User: The target is the CobW C-terminal domain-containing protein from Rotaria.

Target sequence: MDIKYITLNSITIELVGEFDFDELDQLIIQILWNEQNTTQEIVRMKGVLCLRNEATYRILQAVGQMYEFISTNENHYDNLRNCFVVIGSNLNQDILIEQFRKCIK

Starting minibinder: MKELKELVEKNRKAIEALADIMAFDADDEEDVEDFIDLVLENGGAGEEVLDNIDPFEGILKEYGVTVEKAIEIGKKLFEIAKEYKKEQ

Here is the predicted structure of the unmutated complex.
């Protein structure tokens, strides 16, 4: 029943810059736990991202409300590109982009 | 879904890499099957990742998969998923 009534979609978010870890971590908790009580439901998320004061990039991996940031030994891609793949329902790309952008310093 | 089985069997590593990029555990065969099921049941959910796959090249390399191969195989997978949805 539930799968029949749930339409999942995906979006990608691309941003340039370096994230503040504490602000990004707080945002991930907020959106995965739906602390603003929206209709958005994130099911899975994958990200490759650059953190301020770190020379190598990290991977964000989230399934449901569980997530982790995984350290890599690889230097940032050129131009400090960050990319997130978000899978879920009722996703609002514009709002998510702005939320992530506020964490870039 | 003979075409799907052949695609996956011949291109296992590319499928696993795509699953990893979509936050599935590629080391777990059941989770890879769940990735495939999600794509099929949602008519190709995740297809737009192929337009922005360059940042994930580091992950692709772990599977021995080029960006070009991931795009080729991903396109075939998502086309199969679209056909699957039409038949529902």
């Amino acid at each position: 029943m539930d799968i029949k009534y749930i339409t999942l979609n995906s979006i990608t978010i691309e941003l340039v810059g370096e994230f503040d870890f504490d602000e990004l971590d707080q945002l991930i908790i907020q959106i995965l736990w739906n602390e603003q009580n929206t209709t958005q439901e994130i099911v899975r998320m994958k990200g490759v991202l650059c953190l301020r004061n770190e020379a190598t990039y990290r991977i964000l991996q989230a399934v449901g409300q569980m997530y982790e940031f995984i350290s890599t030994n690889e230097n940032h891609y050129d131009n400090l590109r960050n990319c997130f793949v978000v899978i879920g329902s009722n996703l609002n790309q514009d709002i998510l982009i702005e939320q992530f952008r506020k964490c870039i310093k | 879904m003979k075409e799907l089985k052949e695609l996956v069997e011949k291109n296992r590593k590319a499928i696993e890499a795509l699953a990893d990029i979509m936050a599935f555990d590629a080391d777990d065969e059941e989770d890879v099957e769940d990735f495939i099921d999600l794509v099929l049941e949602n008519g190709g959910a995740g297809e737009e990742v192929l337009d922005n796959i360059d940042p994930f090249e580091g992950i692709l390399k772990e599977y021995g998969v080029t960006v070009e191969k991931a795009i080729e195989i991903g396109k075939k997978l998502f086309e199969i998923a679209k056909e699957y949805k039409k038949e529902q």

The structures and binding outcomes here are all predictions, with no measurements behind them.

Should the binder variant with Ala23Val, Phe24Met and Glu48Asp be considered a downgrade from the start?

Reply: Yes, a large predicted downgrade, so the start remains the incumbent. In a binder loop, the Ala23 backbone hydrogen-bonds to target Arg44 and Phe24 rests against that arginine, while Glu48 in helix 4 grazes the target's Ser10 to Thr12 strand. The variant cannot be placed reliably, so no single substitution can be blamed.

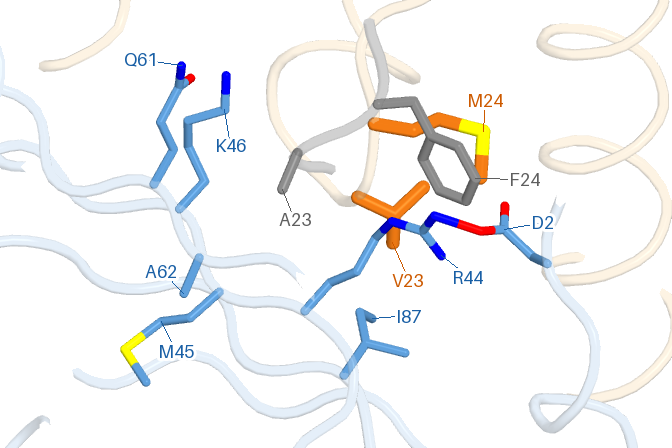
Ala23Val and Phe24Met near target Arg44 and Lys46, with old side chains gray, new ones orange and target residues blue. Each close-up shows one of several predicted models, with close polar atoms joined by dashes; the text counts only contacts that most of the models share.

User: Do Asp20His, Glu48Arg and Gly58His push affinity up or down?

Reply: Far down, as modelled. Asp20 in binder helix 2 forms a salt bridge with target Lys46, and the backbone of Gly58 in helix 4 hydrogen-bonds to target Tyr77. No dependable complex emerges for this design. Losing the acid beside Lys46 is one plausible cause.

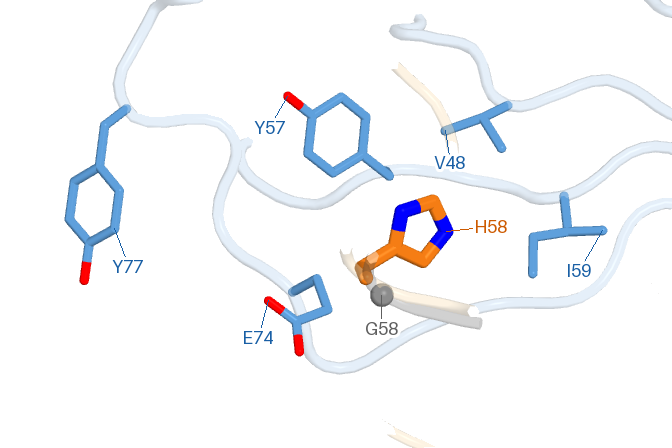
Gly58His near target Tyr57, Glu74 and Tyr77.

User: Determine whether binding rises after Asp20Val, Asn52Lys and Pro55Met.

Reply: No, predicted binding falls steeply. In binder helix 4, Asn52 hydrogen-bonds to target Thr12, and Pro55 lies against target Arg81 and Cys83. Valine cannot keep Asp20's salt bridge, but the variant's placement is too uncertain to show which change matters.

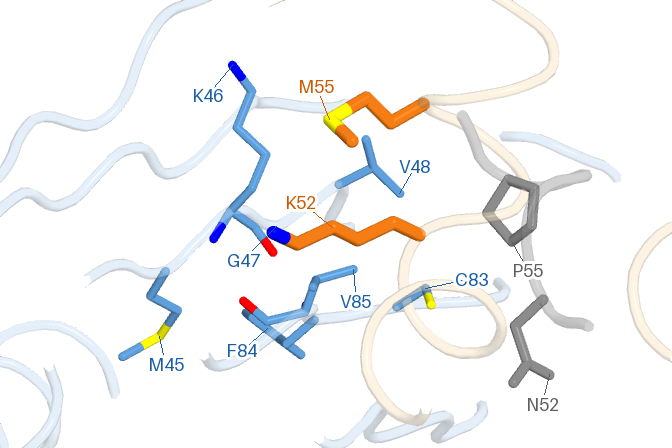
Pro55Met and Asn52Lys, overlaid on the earlier design's pose, with target Val48, Cys83 and Val85.

User: Should the combination of Met22Phe, Leu38Phe and Pro55Met be avoided?

Reply: No, it boosts predicted binding and becomes the incumbent. In binder helix 2, Met22 touches target Ile87, whereas Phe22 also covers Val85. In helix 3, Phe38 keeps leucine's partners, target Leu8 and Ile87. Met55 retains proline's contacts and extends to target Val48, Tyr57 and Asn82.

Elsewhere, binder Glu48 gains a hydrogen bond to the target's Thr12 backbone and binder Asp54 a salt bridge to target Arg81, while binder Gly46 loses its bond to target Ser10. The larger nonpolar side chains probably cover the target's hydrophobic strands better, though the credit belongs to the set.

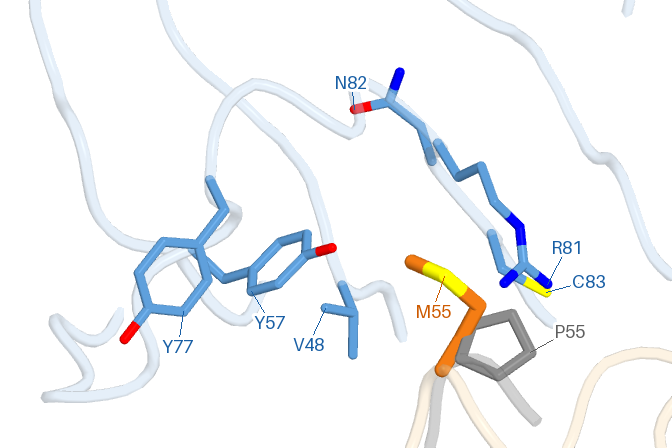
Pro55Met among target Val48, Tyr57, Arg81, Asn82 and Cys83.

User: How would you characterise the impact of Glu48Met, Met55Ile and Ile59Val on the bound state?

Reply: The modelled bound state is strongly destabilised. In the incumbent's helix 4, Glu48 bonds to target Thr12, Met55 spans the patch around target Val48, and Ile59 meets Lys46 and the target's own Ile59. The variant has no convincing docked arrangement. Removing a carboxylate while shortening nonpolar side chains may loosen the whole helix.

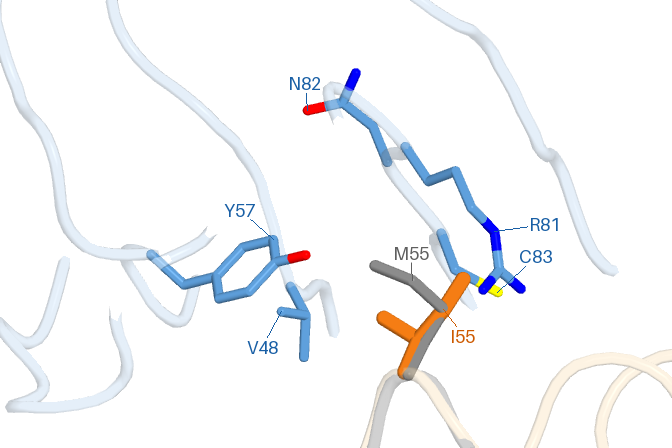
Met55Ile, overlaid on the earlier design's pose, near target Val48, Arg81 and Cys83.

User: Rate Asp51Glu as a modification to binding.

Reply: Most likely beneficial, by prediction, and it is carried into a new incumbent. Neither acid at this helix 4 position holds a steady contact with the target. The salt bridge from binder Asp31 to target Arg44, also seen in the start, reappears, and binder Met55 leaves target Tyr57. These shifts do not clearly explain the gain.

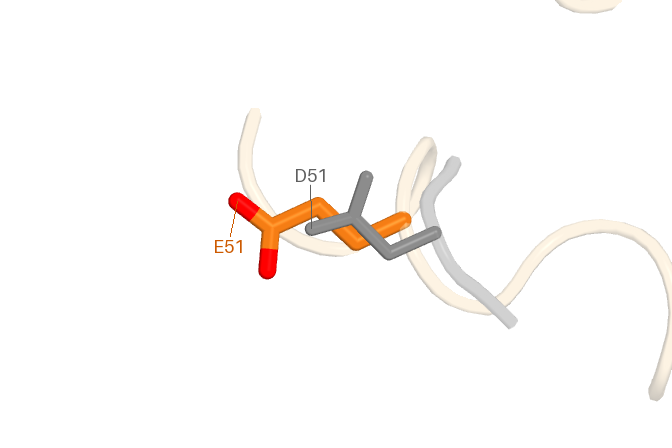
Asp51Glu, with no target residue near enough to draw.

User: Is Glu48Lys a downgrade from the incumbent?

Reply: Yes, a predicted downgrade. The incumbent's Glu48 lies along target Ile11 and Thr12 and hydrogen-bonds to their backbone. Lysine only brushes Thr12, and binder Asp31 loses its salt bridge. A carboxylate can accept hydrogen bonds from backbone amides while lysine's amine cannot, which probably contributes.

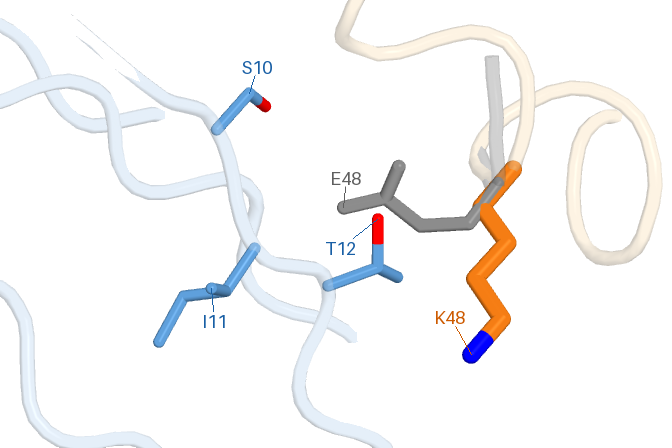
Glu48Lys beside target Ser10, Ile11 and Thr12.

User: Which way do Val8Ile, Asp37Leu and Gly58Pro push affinity?

Reply: Neither direction, it seems from the prediction, so the incumbent stays. Binder positions 8 in helix 1 and 37 in helix 3 have no lasting target contact before or after. Gly58 skims target Tyr57, whereas proline rests against target Glu74, with no evident net benefit.

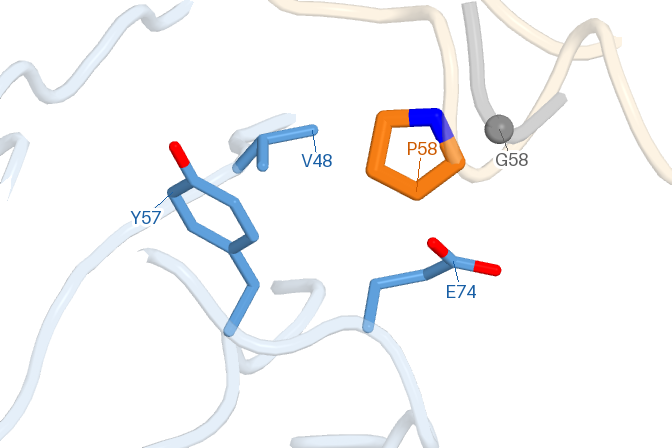
Gly58Pro near target Val48, Tyr57 and Glu74.

User: Does binding rise after Phe24His, Phe38Trp and Met55Trp?

Reply: No, it is predicted to fall sharply. His24 still lies against target Arg44, but Trp38 trades target Leu8 for Arg44 while keeping Ile87, and Trp55 loses target Val48. Binder Phe22 also leaves target Val85, and binder Asp31 loses its salt bridge. The tryptophans may be too bulky to sit flush, although neither is tested alone.

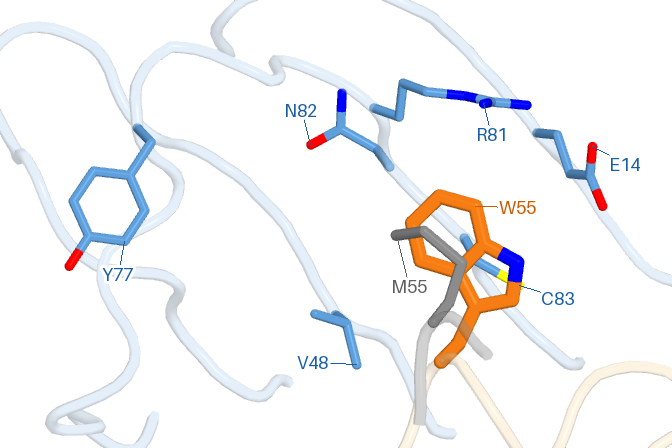
Met55Trp near target Val48, Arg81, Asn82 and Cys83.

User: Should Gly58Pro on its own be avoided?

Reply: Yes, computed binding drops. Proline again exchanges a glancing contact with target Tyr57 for packing against target Glu74, now joined by binder Lys61, while the binder's Asp31 salt bridge disappears. Proline can strain a helix, but the contacts do not explain why it is tolerated alongside Val8Ile and Asp37Leu.

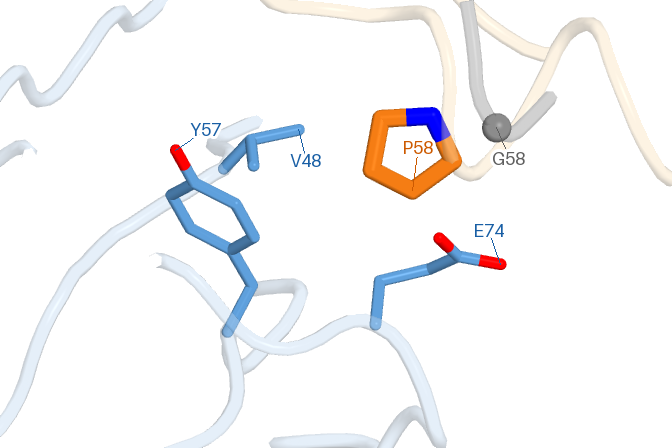
Gly58Pro with target Val48, Tyr57 and Glu74.

User: What do Phe38Ile, Asn52Trp and Met55Tyr do to the bound state?

Reply: They are predicted to destabilise it severely. The incumbent's Asn52 hydrogen-bonds to target Arg81 and touches target Cys83, both also partners of Met55, while Phe38 covers target Leu8 and Ile87. No trustworthy binding mode is found for the variant. The new rings might crowd each other near Cys83, while isoleucine offers less reach than phenylalanine.

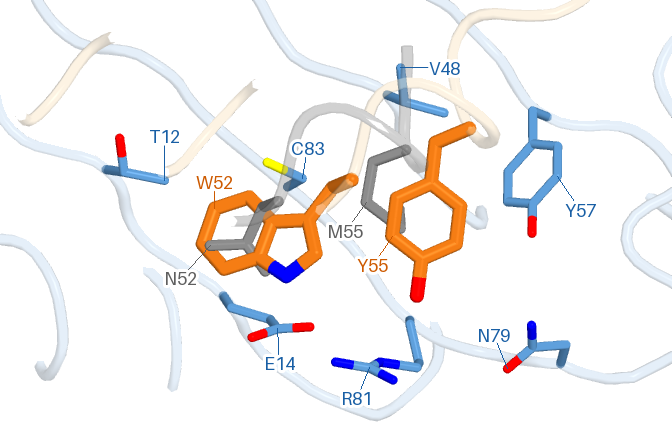
Met55Tyr and Asn52Trp near target Thr12, Val48, Arg81 and Cys83.

User: How do you rate Asp37Leu alone?

Reply: Most likely neutral, as computed, and it is not kept. Neither side chain at this helix 3 position steadily engages the target. Binder Ile59 loses touch with target Lys46, apparently at little cost.

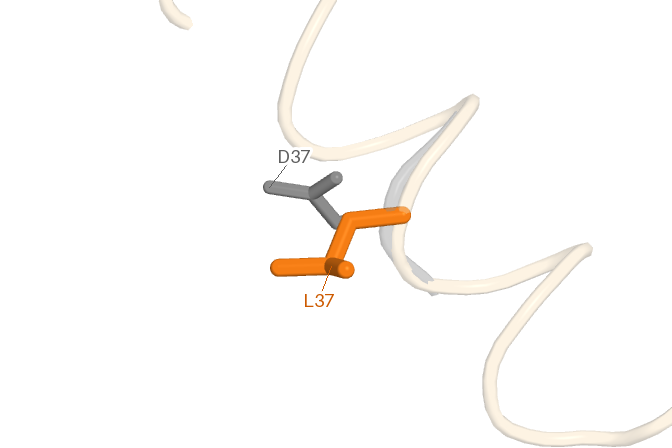
Asp37Leu, with no target residue within drawing range.

User: Should Glu47Asp count as a downgrade?

Reply: No, the prediction is essentially a lateral move, leaving the incumbent in place. Unlike its helix 4 neighbour Glu48, binder residue 47 has no persistent target partner in either form, and the substitution preserves its charge.

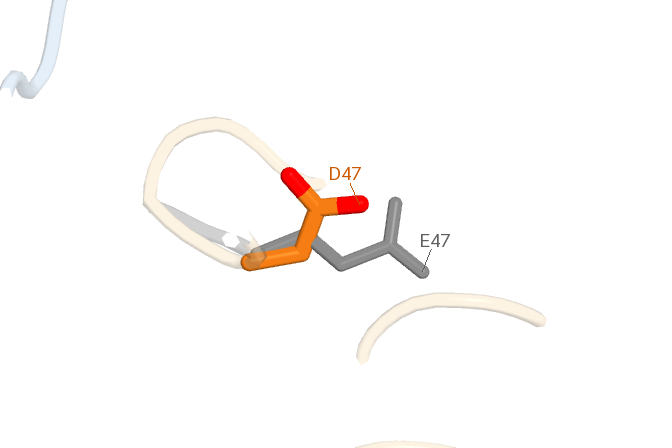
Glu47Asp, with no target residue close enough to show.

User: In your opinion, does Glu79Lys move affinity up or down?

Reply: Expected affinity hardly moves, and the incumbent stands. Position 79 in binder helix 5 makes no steady target contact as glutamate or lysine, which probably explains why reversing its charge matters so little.

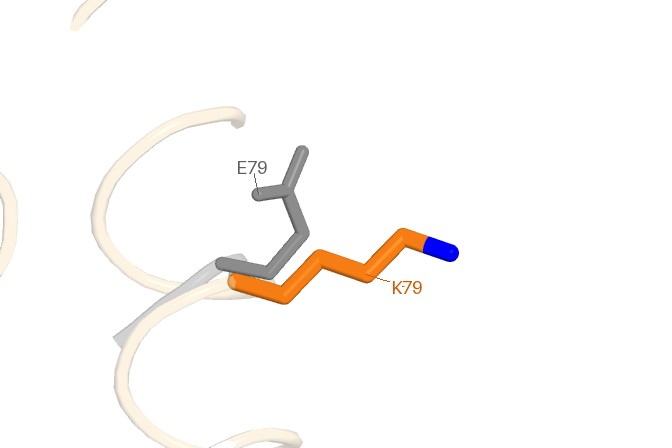
Glu79Lys, with no target residue nearby to draw.

User: Determine whether Ile59Val raises binding.

Reply: No, modelled binding falls. Binder Ile59 presses against target Lys46 and Ile59, and valine, one carbon smaller, scarcely reaches either. Binder Asp25 gains a hydrogen bond to target Gln61, but binder Ala23 leaves Lys46 and the Asp31 salt bridge goes. This spot seems to need isoleucine's extra reach.

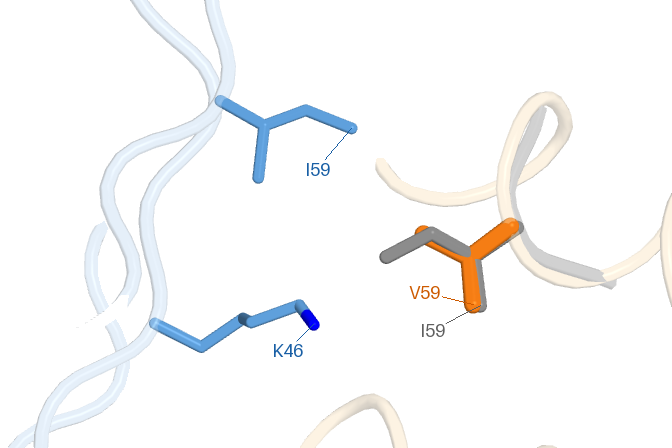
Binder Ile59Val beside target Lys46 and Ile59.

User: Is Phe56Leu one to avoid?

Reply: Yes, predicted binding drops greatly. Phe56 in binder helix 4 sits on target Val48, Cys83 and Val85, which leucine merely grazes. Binder Asn52 loses Cys83 and binder Ile59 loses target Ile59, although Met55 picks up target Glu14. Since leucine is also hydrophobic, the ring's size and flat shape probably matter.

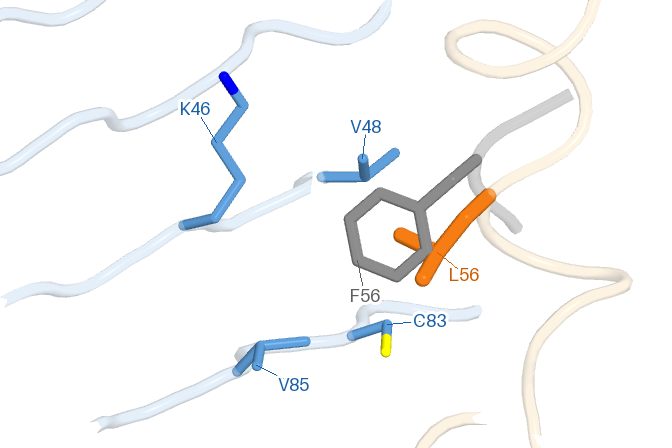
Phe56Leu facing target Val48, Cys83 and Val85.

User: How do Phe22Met, Phe38Leu and Met55Pro affect the bound state?

Reply: It is greatly destabilised in the prediction. This design restores the starting residues except for Glu51. Met22 gives up target Val85, Leu38 gives up target Ile87, and Pro55 gives up target Val48 and Asn82. The hydrogen bond from binder Gly46 to target Ser10 returns, but apparently cannot replace that combined packing.

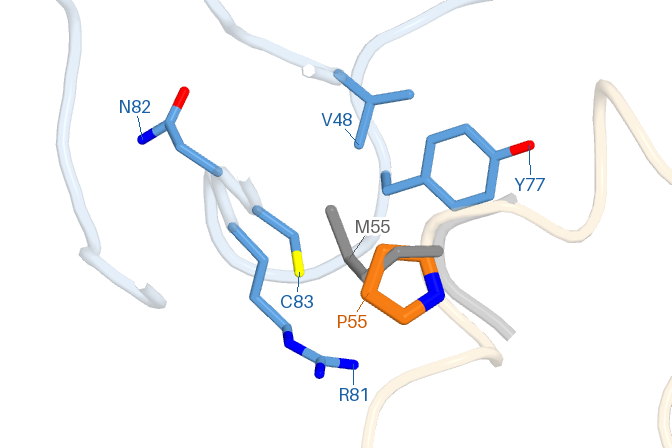
Met55Pro near target Val48, Arg81, Asn82 and Cys83.

User: Rate Asp20Thr, Ile21Phe and Glu48Asp together.

Reply: Most likely very harmful to predicted binding. Thr20 keeps the backbone hydrogen bond to target Lys46 but loses the salt bridge. Next to it in helix 2, residue 21 only skims target Lys46 and Val85 in either form. Asp48 bonds to target Thr12 but lacks glutamate's hold on the Ile11 and Thr12 backbone. Binder Glu51 also approaches the like-charged target Glu14, and binder Phe56 leaves Val85. The weakened polar anchors are plausible causes, though their effects cannot be separated.

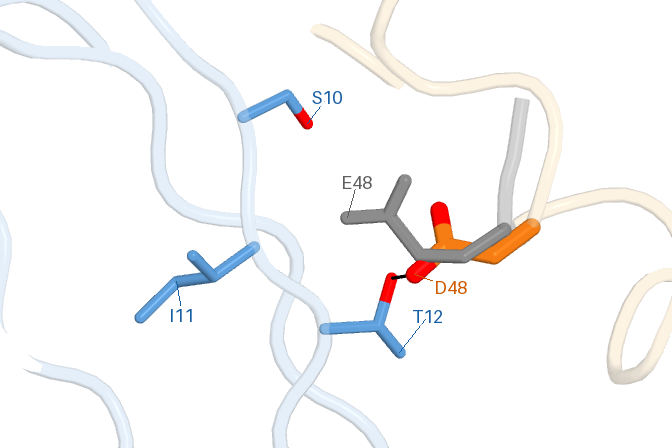
Glu48Asp beside target Ser10, Ile11 and Thr12.

User: Would Phe38Val be a downgrade from the incumbent?

Reply: Yes, a downgrade in computed binding. Phe38 spans target Leu8 and Ile87, while valine manages only a light touch on Leu8. Binder Ile59 also loses target Lys46 and Ile59. Valine appears too short to fill the gap between helix 3 and the target.

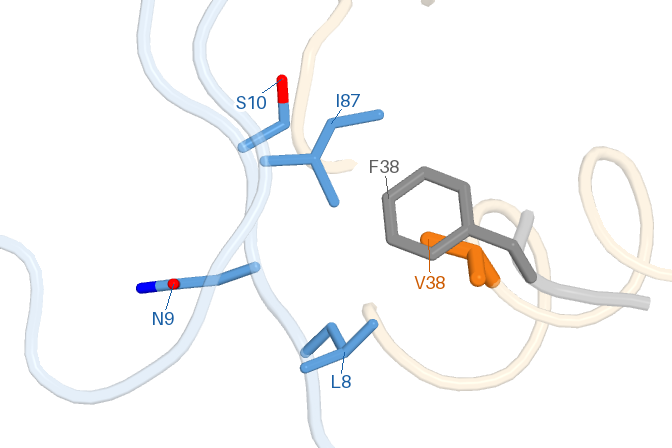
Phe38Val near target Leu8 and Ile87.

User: Which design is best overall, and what does this target want from a binder?

Reply: The best carries Met22Phe, Leu38Phe, Asp51Glu and Pro55Met. It is predicted to bind far better than the start, with a confidently modelled interface.

Final sequence: MKELKELVEKNRKAIEALADIFAFDADDEEDVEDFIDFVLENGGAGEEVLENIDMFEGILKEYGVTVEKAIEIGKKLFEIAKEYKKEQ

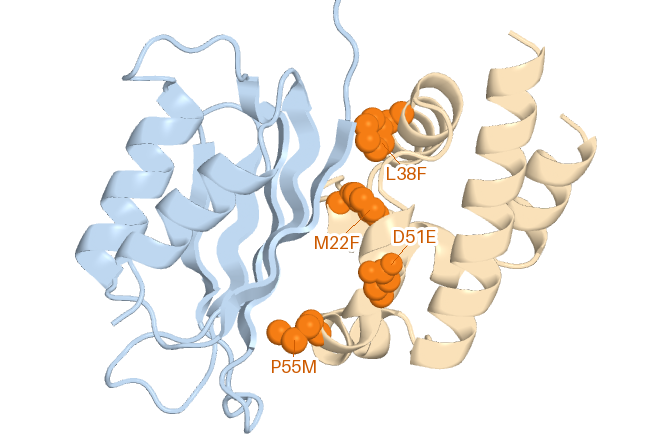
The whole final complex, with the target pale blue, the binder pale orange and side chains that differ from the start as orange spheres.

The predictions favor well-fitted nonpolar side chains over the target's strands. Single substitutions support binder Phe56 on target Val48, Cys83 and Val85 most strongly, followed by binder Phe38 on target Leu8 and Ile87, and binder Ile59 on target Lys46 and Ile59. The binder's aromatic Phe22 and flexible Met55 extend this cover, though their evidence comes from combined changes.

Around that core, the predictions favor binder Glu48 against the target's Ile11 and Thr12 backbone. The best design also pairs binder Asp20, Asp31 and Asp54 with target Lys46, Arg44 and Arg81, respectively, and keeps its Ala23 and Phe24 loop on Arg44 and its Asn52 on Arg81, although none of these is tested alone.

They argue against smaller side chains at binder positions 38, 56 and 59, lysine at 48 and, less firmly, proline at 58. Combinations that remove Asp20 or put bulky aromatics at 55 also fare poorly, while the substitutions tried outside the interface at 37, 47 and 79 leave predicted binding about the same.